Side-chain replacements in a nanobody modelled against a DUF732 domain-containing protein

The target was a DUF732 domain-containing protein from Actinomycetes, possibly a single domain of a longer chain.

Target sequence: MRRHATTVAVLLAAGLALAGCSNSSDTADAKPSPSKTVDKKETFLTAARAAGFKSWIEKPPSDDELADFPSEWCTALNEGHSVDWLFNEGGLYPYGTDWGTKKPEAYQLLVMGVKVYCPKHEGQVKEELRATGEY

The site combined an acidic helical surface, running from Asp64 to Glu79, with Trp85 and a glycine-rich loop from Asn88 to Thr97. The binder was a 120-residue nanobody, numbered here sequentially along its chain rather than by an antibody scheme.

Starting design: QVQLQESGGGLVQPGGSLRLSCAASGSDFRIRRAGWYRQDPGKGRELVALITRYGRTKYAGSVKGRFTISRDNAKNTVYLEMSSLKPEDTAVYYCNALIENAEGQLRFFWGQGTQVTVSS

The predicted pose of the binder on its target:
């Protein structure tokens, strides 16, 4: 009976340096699902819905369609594309068949997605958005 | 790995029609979204048409009403039906697809391009 974890607590010594970082238990890919890892999709959708975008009042996006965007944005950013490319030639502006977003809303949504899915690009994205004068 | 191959380009008279195809080959992948781009010498690539995995399409204003993008997921193929072609449509046309592999990783792939020439 015991909590292997607490039993783990017995391993305490690791708490600081590695506990979080080493995550030696992270055969990473096998288990990101539910346990300690943050559900990126749920985190993003929760933040996006909480934003209260007026554009979504009458015609909100579905969770599935909305949740596709942050991974696609991050893929393009990883390949070196700019925010301007994402929203123009890249065709990754957040809209769907029956829903859309206004540019200020799209900027907020992009930052939300990048912050969760590819935080290493957050600085770049915010800097590019500030340069437009509209963020 | 995944490869995209365009076909269907060629020489056509103004007012003519062409059908471009972009076949994706490889194992254990899905096309999330795909599009056609075109490029004039010395310029960047211009988005011509885009189709999402939910079937939503977007077209450049210059081709709207004349071009139709579609996809056949069973054949992993994306099509561009081009009608009422004009000399201004002359370009190298490139297929671009966002591909998801078996591990859920996303990557953009480009085809090698197919020439479309609209000339009398």
């Amino acid at each position: 009976m015991r909590r292997h974890a607490t039993t783990v607590a017995v391993l305490l010594a690791a708490g600081l340096a590695l506990a979080g970082c080493s995550n030696s238990s992270d055969t990473a890919d096998a288990k990101p699902s539910p346990s300690k890892t943050v559900d990126k999709k749920e985190t993003f959708l929760t933040a996006a819905r909480a934003a209260g975008f007026k554009s979504w009042i009458e015609k909100p996006p579905s969770d599935d369609e909305l949740a596709d965007f942050p991974s696609e944005w991050c893929t393009a950013l990883n390949e070196g594309h700019s925010v301007d490319w994402l929203f123009n030639e890249g065709g990754l502006y957040p809209y769907g068949t029956d829903w859309g977003t206004k540019k200020p809303e799209a900027y907020q949504l992009l930052v939300m997605g990048v912050k969760v899915y590819c935080p290493k690009h957050e600085g770049q994205v915010k800097e590019e958005l500030r340069a437009t004068g509209e963020y | 790995q995944v490869q995209l191959q365009e076909s269907g380009g060629g020489l056509v008279q103004p007012g003519g029609s062409l059908r471009l195809s972009c076949a994706a080959s490889g194992s254990d992948f899905r096309i999330r979204r795909a599009g056609w781009y075109r490029q004039d010498p010395g310029k960047g690539r211009e988005l011509v048409a885009l189709i999402t995995r939910y079937g939503r399409t977007k077209y450049a204003g210059s081709v709207k009403g004349r071009f139709t993008i579609s996809r056949d997921n069973a054949k992993n193929t994306v099509y561009l039906e081009m009608s009422s072609l004009k000399p201004e449509d002359t370009a190298v046309y490139y297929c671009n697809a966002l591909i998801e592999n078996a591990e859920g990783q996303l990557r953009f792939f480009w085809g090698q391009g197919t020439q479309v020439t609209v000339s009398s």

All structures and all effects on binding were computed, and none was measured. In the starting model, binder Arg32, Arg53 and Tyr54 faced the acidic stretch around target Asp68, while CDR3 residues Leu98, Leu106 and Phe108 lay along the helix from Ser71 to Glu79. Binder Arg33, Tyr37, Leu47, Leu50 and Arg56 met the target loop. Each design was made from, and compared with, the best design so far.

Design 1. With p.Leu106Val/p.Phe108Glu, predicted binding was essentially unchanged from the starting design. In CDR3, Leu106 had rested against target Ser71 and Thr75, whereas valine kept only Thr75, adding a backbone hydrogen bond to it. Phe108 had covered target Thr75, Ala76 and Glu79. Glutamate sat near the like charge of Glu79 but hydrogen-bonded to target His81, which may have offset the repulsion and lost packing. Neither replacement was kept.

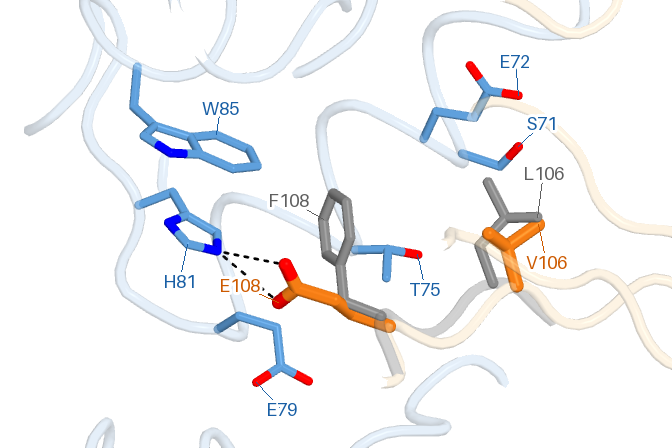
The p.Leu106Val/p.Phe108Glu replacements near target Thr75, Glu79 and His81, with the old binder laid onto the new pose, old side chains in gray, new ones in orange and target residues in blue. Throughout, dashed lines are the polar contacts of just the one model drawn; the text follows the consensus of the predictions, so the two can differ.

Design 2. The p.Arg33Lys variant was predicted to preserve affinity. In CDR1, Arg33 had hydrogen-bonded to the backbone of target Gly91 and packed against Leu92. Lysine retained the Leu92 contact and traded the hydrogen bond for a salt bridge with target Glu72. The new ion pair brought no evident advantage, and the replacement was not retained.

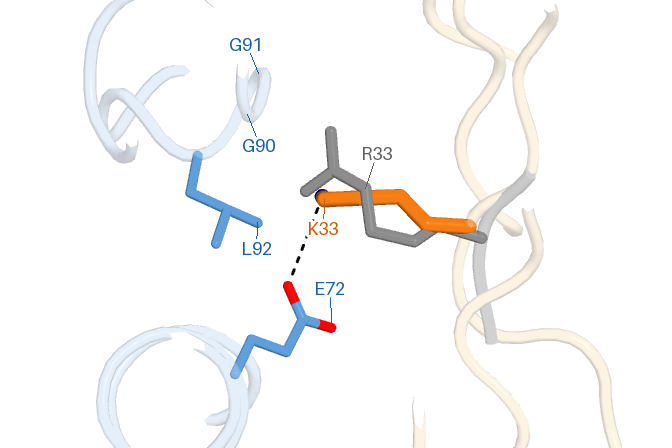
The p.Arg33Lys replacement beside target Glu72, Gly91 and Leu92.

Design 3. After p.Arg32Ile/p.Arg107Glu, the computed affinity was far lower. CDR1 Arg32 had formed salt bridges with target Asp68 and Glu72 and a hydrogen bond with Ser71, while CDR3 Arg107 had only grazed target Thr75 and Glu79. The variant could not be placed reliably on the target. Isoleucine can make none of those polar interactions, so losing Arg32 was the likelier cause, although the paired change did not establish this. Both replacements were discarded.

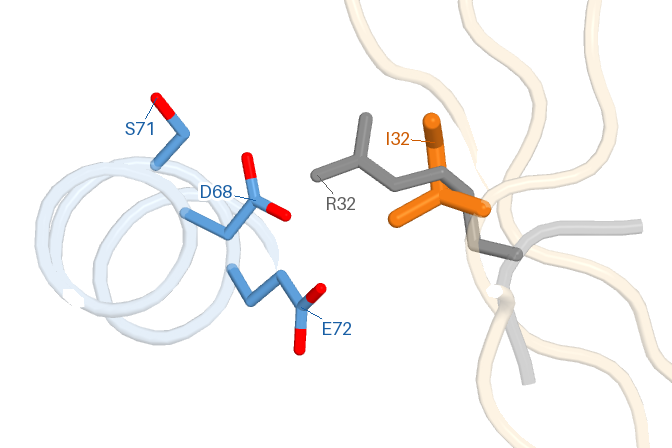
The p.Arg32Ile replacement facing target Asp68, Ser71 and Glu72.

Design 4. The predicted outcome of p.Phe108Val was a large loss of binding. The phenylalanine ring had spanned target Thr75, Ala76 and Glu79, but with valine no dependable binding geometry emerged. A short, branched side chain could presumably neither cover this patch nor find a polar partner, as glutamate had. Phe108 was kept.

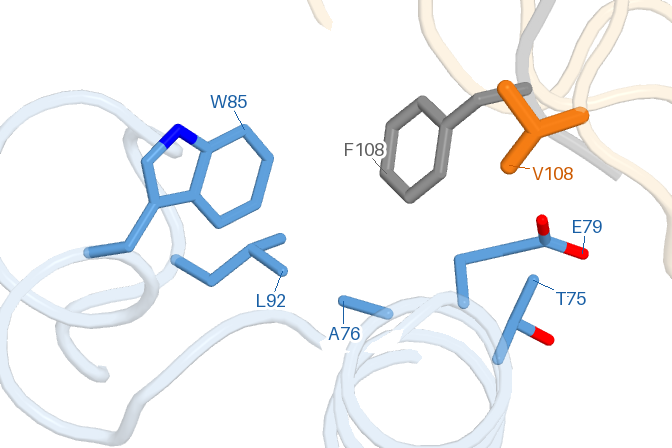
The p.Phe108Val replacement near target Thr75, Ala76, Glu79 and Trp85.

Design 5. With p.Phe108Trp, binding was expected to decrease. Tryptophan touched target Glu79 but lost the packing against Thr75 and Ala76 and the backbone hydrogen bond to Glu79. Binder Leu47 also lost its backbone hydrogen bond to target Glu89. The larger ring apparently fitted less well, suggesting that shape mattered more than aromatic character alone. The starting design remained the best design so far.

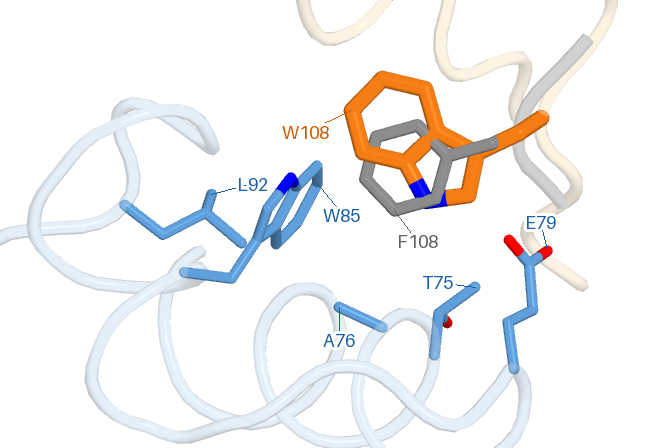
The p.Phe108Trp replacement near target Thr75, Ala76, Glu79 and Trp85.

Design 6. The p.Arg33Val variant was predicted to bind more tightly. Valine gave up the arginine's hydrogen bond to the target Gly91 backbone and instead packed against both Gly91 and Leu92. Binder Arg32, Leu47 and Arg53 gained packing with target Glu72, Glu89 and Asp68, respectively, although Arg32, Leu47 and Phe108 each lost a hydrogen bond. Taken with the lysine result, this suggested that position 33 needed no positive charge and that a compact side chain let its neighbors settle closer. This became the best design so far.

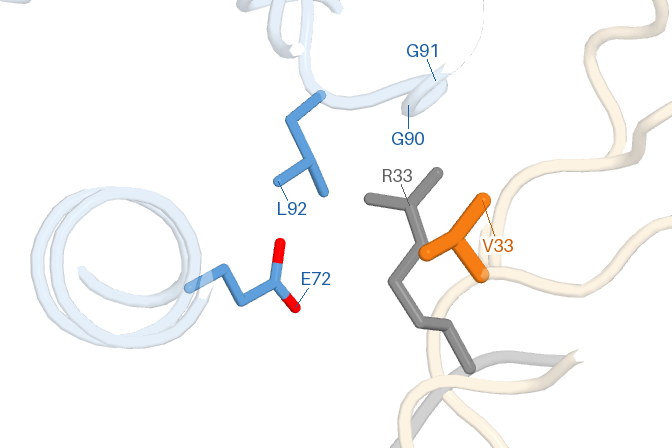
The p.Arg33Val replacement beside target Gly90, Gly91 and Leu92.

Design 7. With p.Lys58Phe/p.Arg107Glu, modelled binding weakened sharply. CDR2 Lys58 had hydrogen-bonded to target Asn88, and Arg107 had made only marginal contact with target Thr75. The variant's position on the target was too uncertain to assign new contacts. Phenylalanine cannot donate the lysine's hydrogen bond, but this design alone could not separate the replacements, and neither was carried forward.

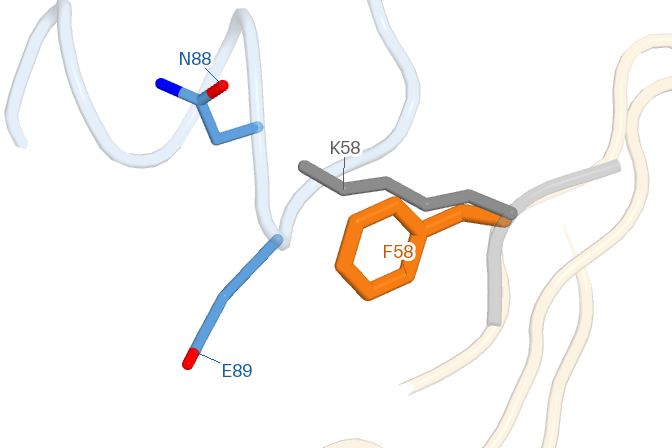
The p.Lys58Phe replacement near target Asn88 and Glu89, with the variant laid onto the earlier design's pose.

Design 8. On its own, p.Lys58Phe was predicted to lower affinity greatly. The hydrogen bond to target Asn88 disappeared, and the ring found no consistent partner. This replacement was therefore sufficient for a loss like that of design 7. A rigid, nonpolar group probably suited the polar loop segment at target Asn88 and Glu89 poorly, and it was rejected.

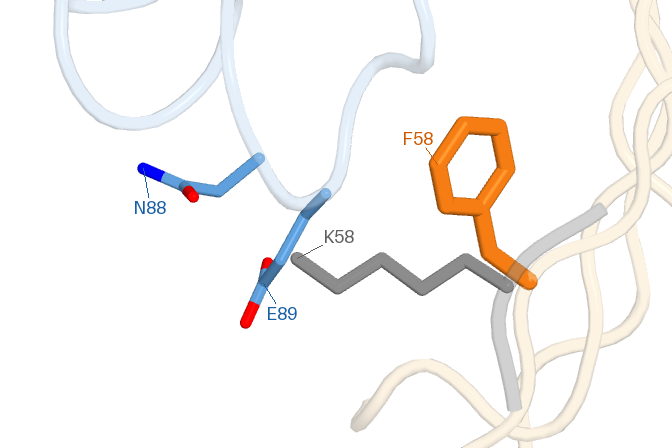
The p.Lys58Phe replacement beside target Asn88 and Glu89.

Design 9. After p.Lys58Ser, predicted affinity was lower, though less so than with phenylalanine. Serine also lost the bond to target Asn88 and made no stable contact in its place. Polarity alone thus seemed insufficient, and the reach of lysine, perhaps with its positive charge near target Glu89, probably mattered. Lys58 stayed.

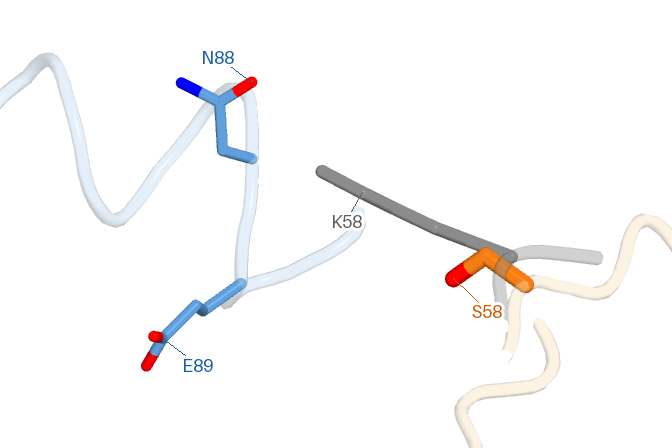
The p.Lys58Ser replacement beside target Asn88 and Glu89.

Design 10. The computed outcome of p.Leu50Ala/p.Leu106Arg was a large loss of binding. CDR2 Leu50 had packed against target Glu89 and Gly91, and CDR3 Leu106 against Ser71, Glu72 and Thr75. No trustworthy complex was obtained for the variant. Alanine may have left a gap at the loop, or arginine may have fitted the helix poorly despite the nearby acids. The effects could not be separated, and both leucines were retained.

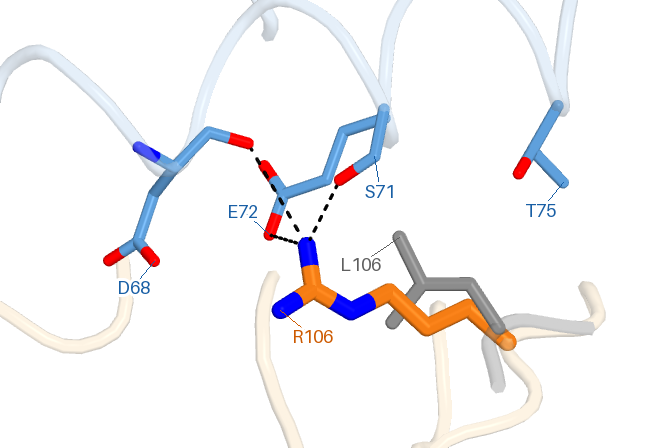
The p.Leu106Arg replacement near target Asp68, Ser71, Glu72 and Thr75.

Design 11. With p.Thr52Asn, binding was expected to increase. CDR2 Thr52 had only brushed target Gly91 and Tyr95. Asparagine hydrogen-bonded to the Tyr95 backbone, and binder Leu50 gained packing with target Gly90. The longer amide side chain probably reached a main-chain group that threonine could not. The replacement joined Val33 in the best design so far.

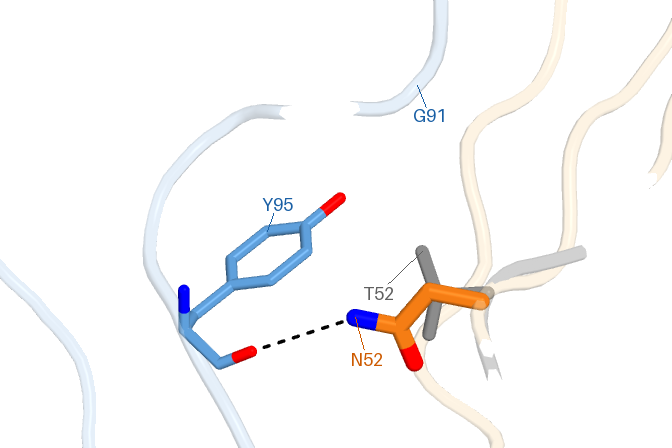
The p.Thr52Asn replacement beside target Gly91 and Tyr95.

Design 12. The p.Asp28Gly variant was predicted to bind about as well as the best design so far. Neither aspartate nor glycine at this CDR1 position made lasting contact with the target. The position was probably too distant for the loss of its negative charge to matter, and the replacement was not adopted.

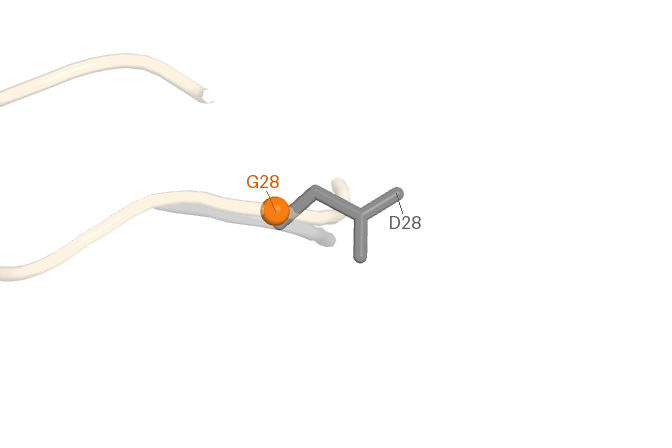
The p.Asp28Gly replacement, with no target residue close enough to be drawn.

Design 13. With p.Gln105Glu, modelled binding stayed about level. This CDR3 position did not engage the target consistently as either glutamine or glutamate. An added negative charge appeared tolerable away from the contact surface, even against an acidic site. Gln105 was left in place.

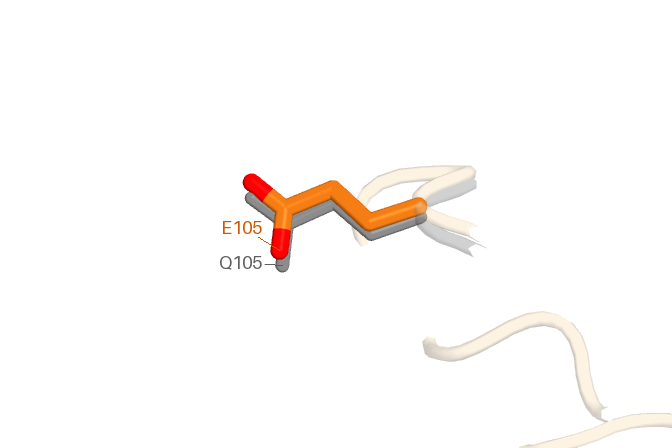
The p.Gln105Glu replacement, with no target residue near enough to appear.

Design 14. The p.Phe108Lys replacement was predicted to reduce affinity severely. Phe108 had been packing against target Thr75, Ala76, Glu79 and Trp85, and the lysine variant could not be positioned with confidence. Although lysine could in principle pair with Glu79, it evidently did not make up for the ring. Since glutamate had been tolerated here alongside Val106, simple charge complementarity did not explain this position. Phe108 was again kept.

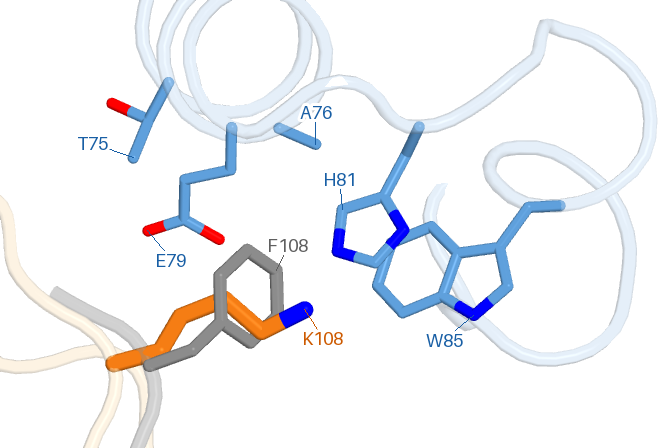
The p.Phe108Lys replacement near target Thr75, Ala76, Glu79 and Trp85.

Design 15. After p.Arg30Ile/p.Arg107Glu, the computed affinity was higher. CDR1 position 30 had no persistent target contact before or after, and position 107 went from none to a slight touch on target Thr75. Elsewhere, binder Arg32 gained packing and a salt bridge with target Asp68 and regained its hydrogen bond to Ser71. Binder Val33 lost its packing on target Gly91 and Leu92, and Leu50 lost that on Gly90. The replaced residues' own contacts did not explain the gain, which may have been indirect and could be credited to neither alone. Both were carried forward. The tolerance of Glu107 here also pointed toward Ile32 as the main liability in design 3.

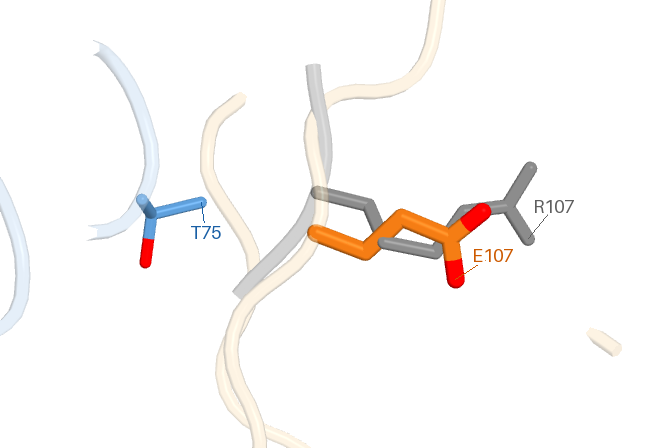
The p.Arg107Glu replacement near target Thr75.

The best design overall was design 15, which carried p.Arg30Ile/p.Arg33Val/p.Thr52Asn/p.Arg107Glu. It was predicted to bind far better than the starting design, with a confidently modelled interface.

Final design: QVQLQESGGGLVQPGGSLRLSCAASGSDFIIRVAGWYRQDPGKGRELVALINRYGRTKYAGSVKGRFTISRDNAKNTVYLEMSSLKPEDTAVYYCNALIENAEGQLEFFWGQGTQVTVSS

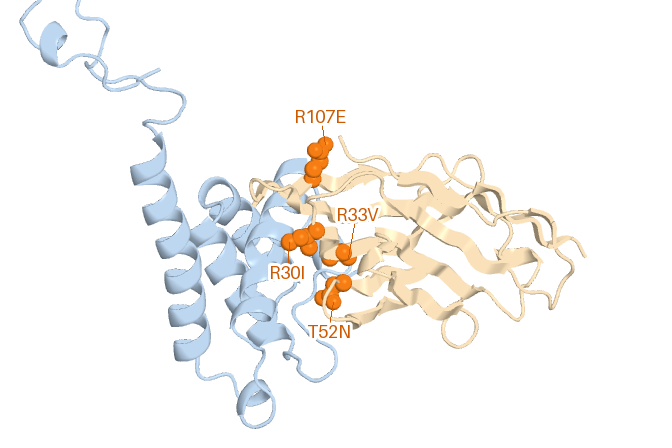
The whole final complex, with the target in pale blue, the binder in pale orange and side chains that differ from the start as orange spheres.

On the acidic helical surface, the predictions favored well-placed positive charges: binder Arg32 against target Asp68 and Glu72, and Arg53 against Asp68, with Tyr54 bonding to the Asp64 backbone. Further along, they favored nonpolar packing by binder Leu98 and Leu106 around target Glu72 and Thr75, and by Phe108 across Thr75, Ala76, Glu79 and Trp85. At the target loop, binder Tyr37, Leu47, Arg56 and Thr57 supplied hydrogen bonds, largely to the backbone, and position 58 favored a long lysine beside Asn88. Several of these residues, including Arg53, Tyr54 and Arg56, were never varied, so their roles rested on modelled contacts alone. A compact valine at 33 and an asparagine at 52 were also favored, although neither was a main contact in the final model.

The predictions argued against valine, tryptophan or lysine at 108, phenylalanine or serine at 58, combining Ala50 with Arg106, and probably removing Arg32. Despite the acidic site, they did not reward positive charge in general, and favored it only where it reached a partner without displacing useful packing.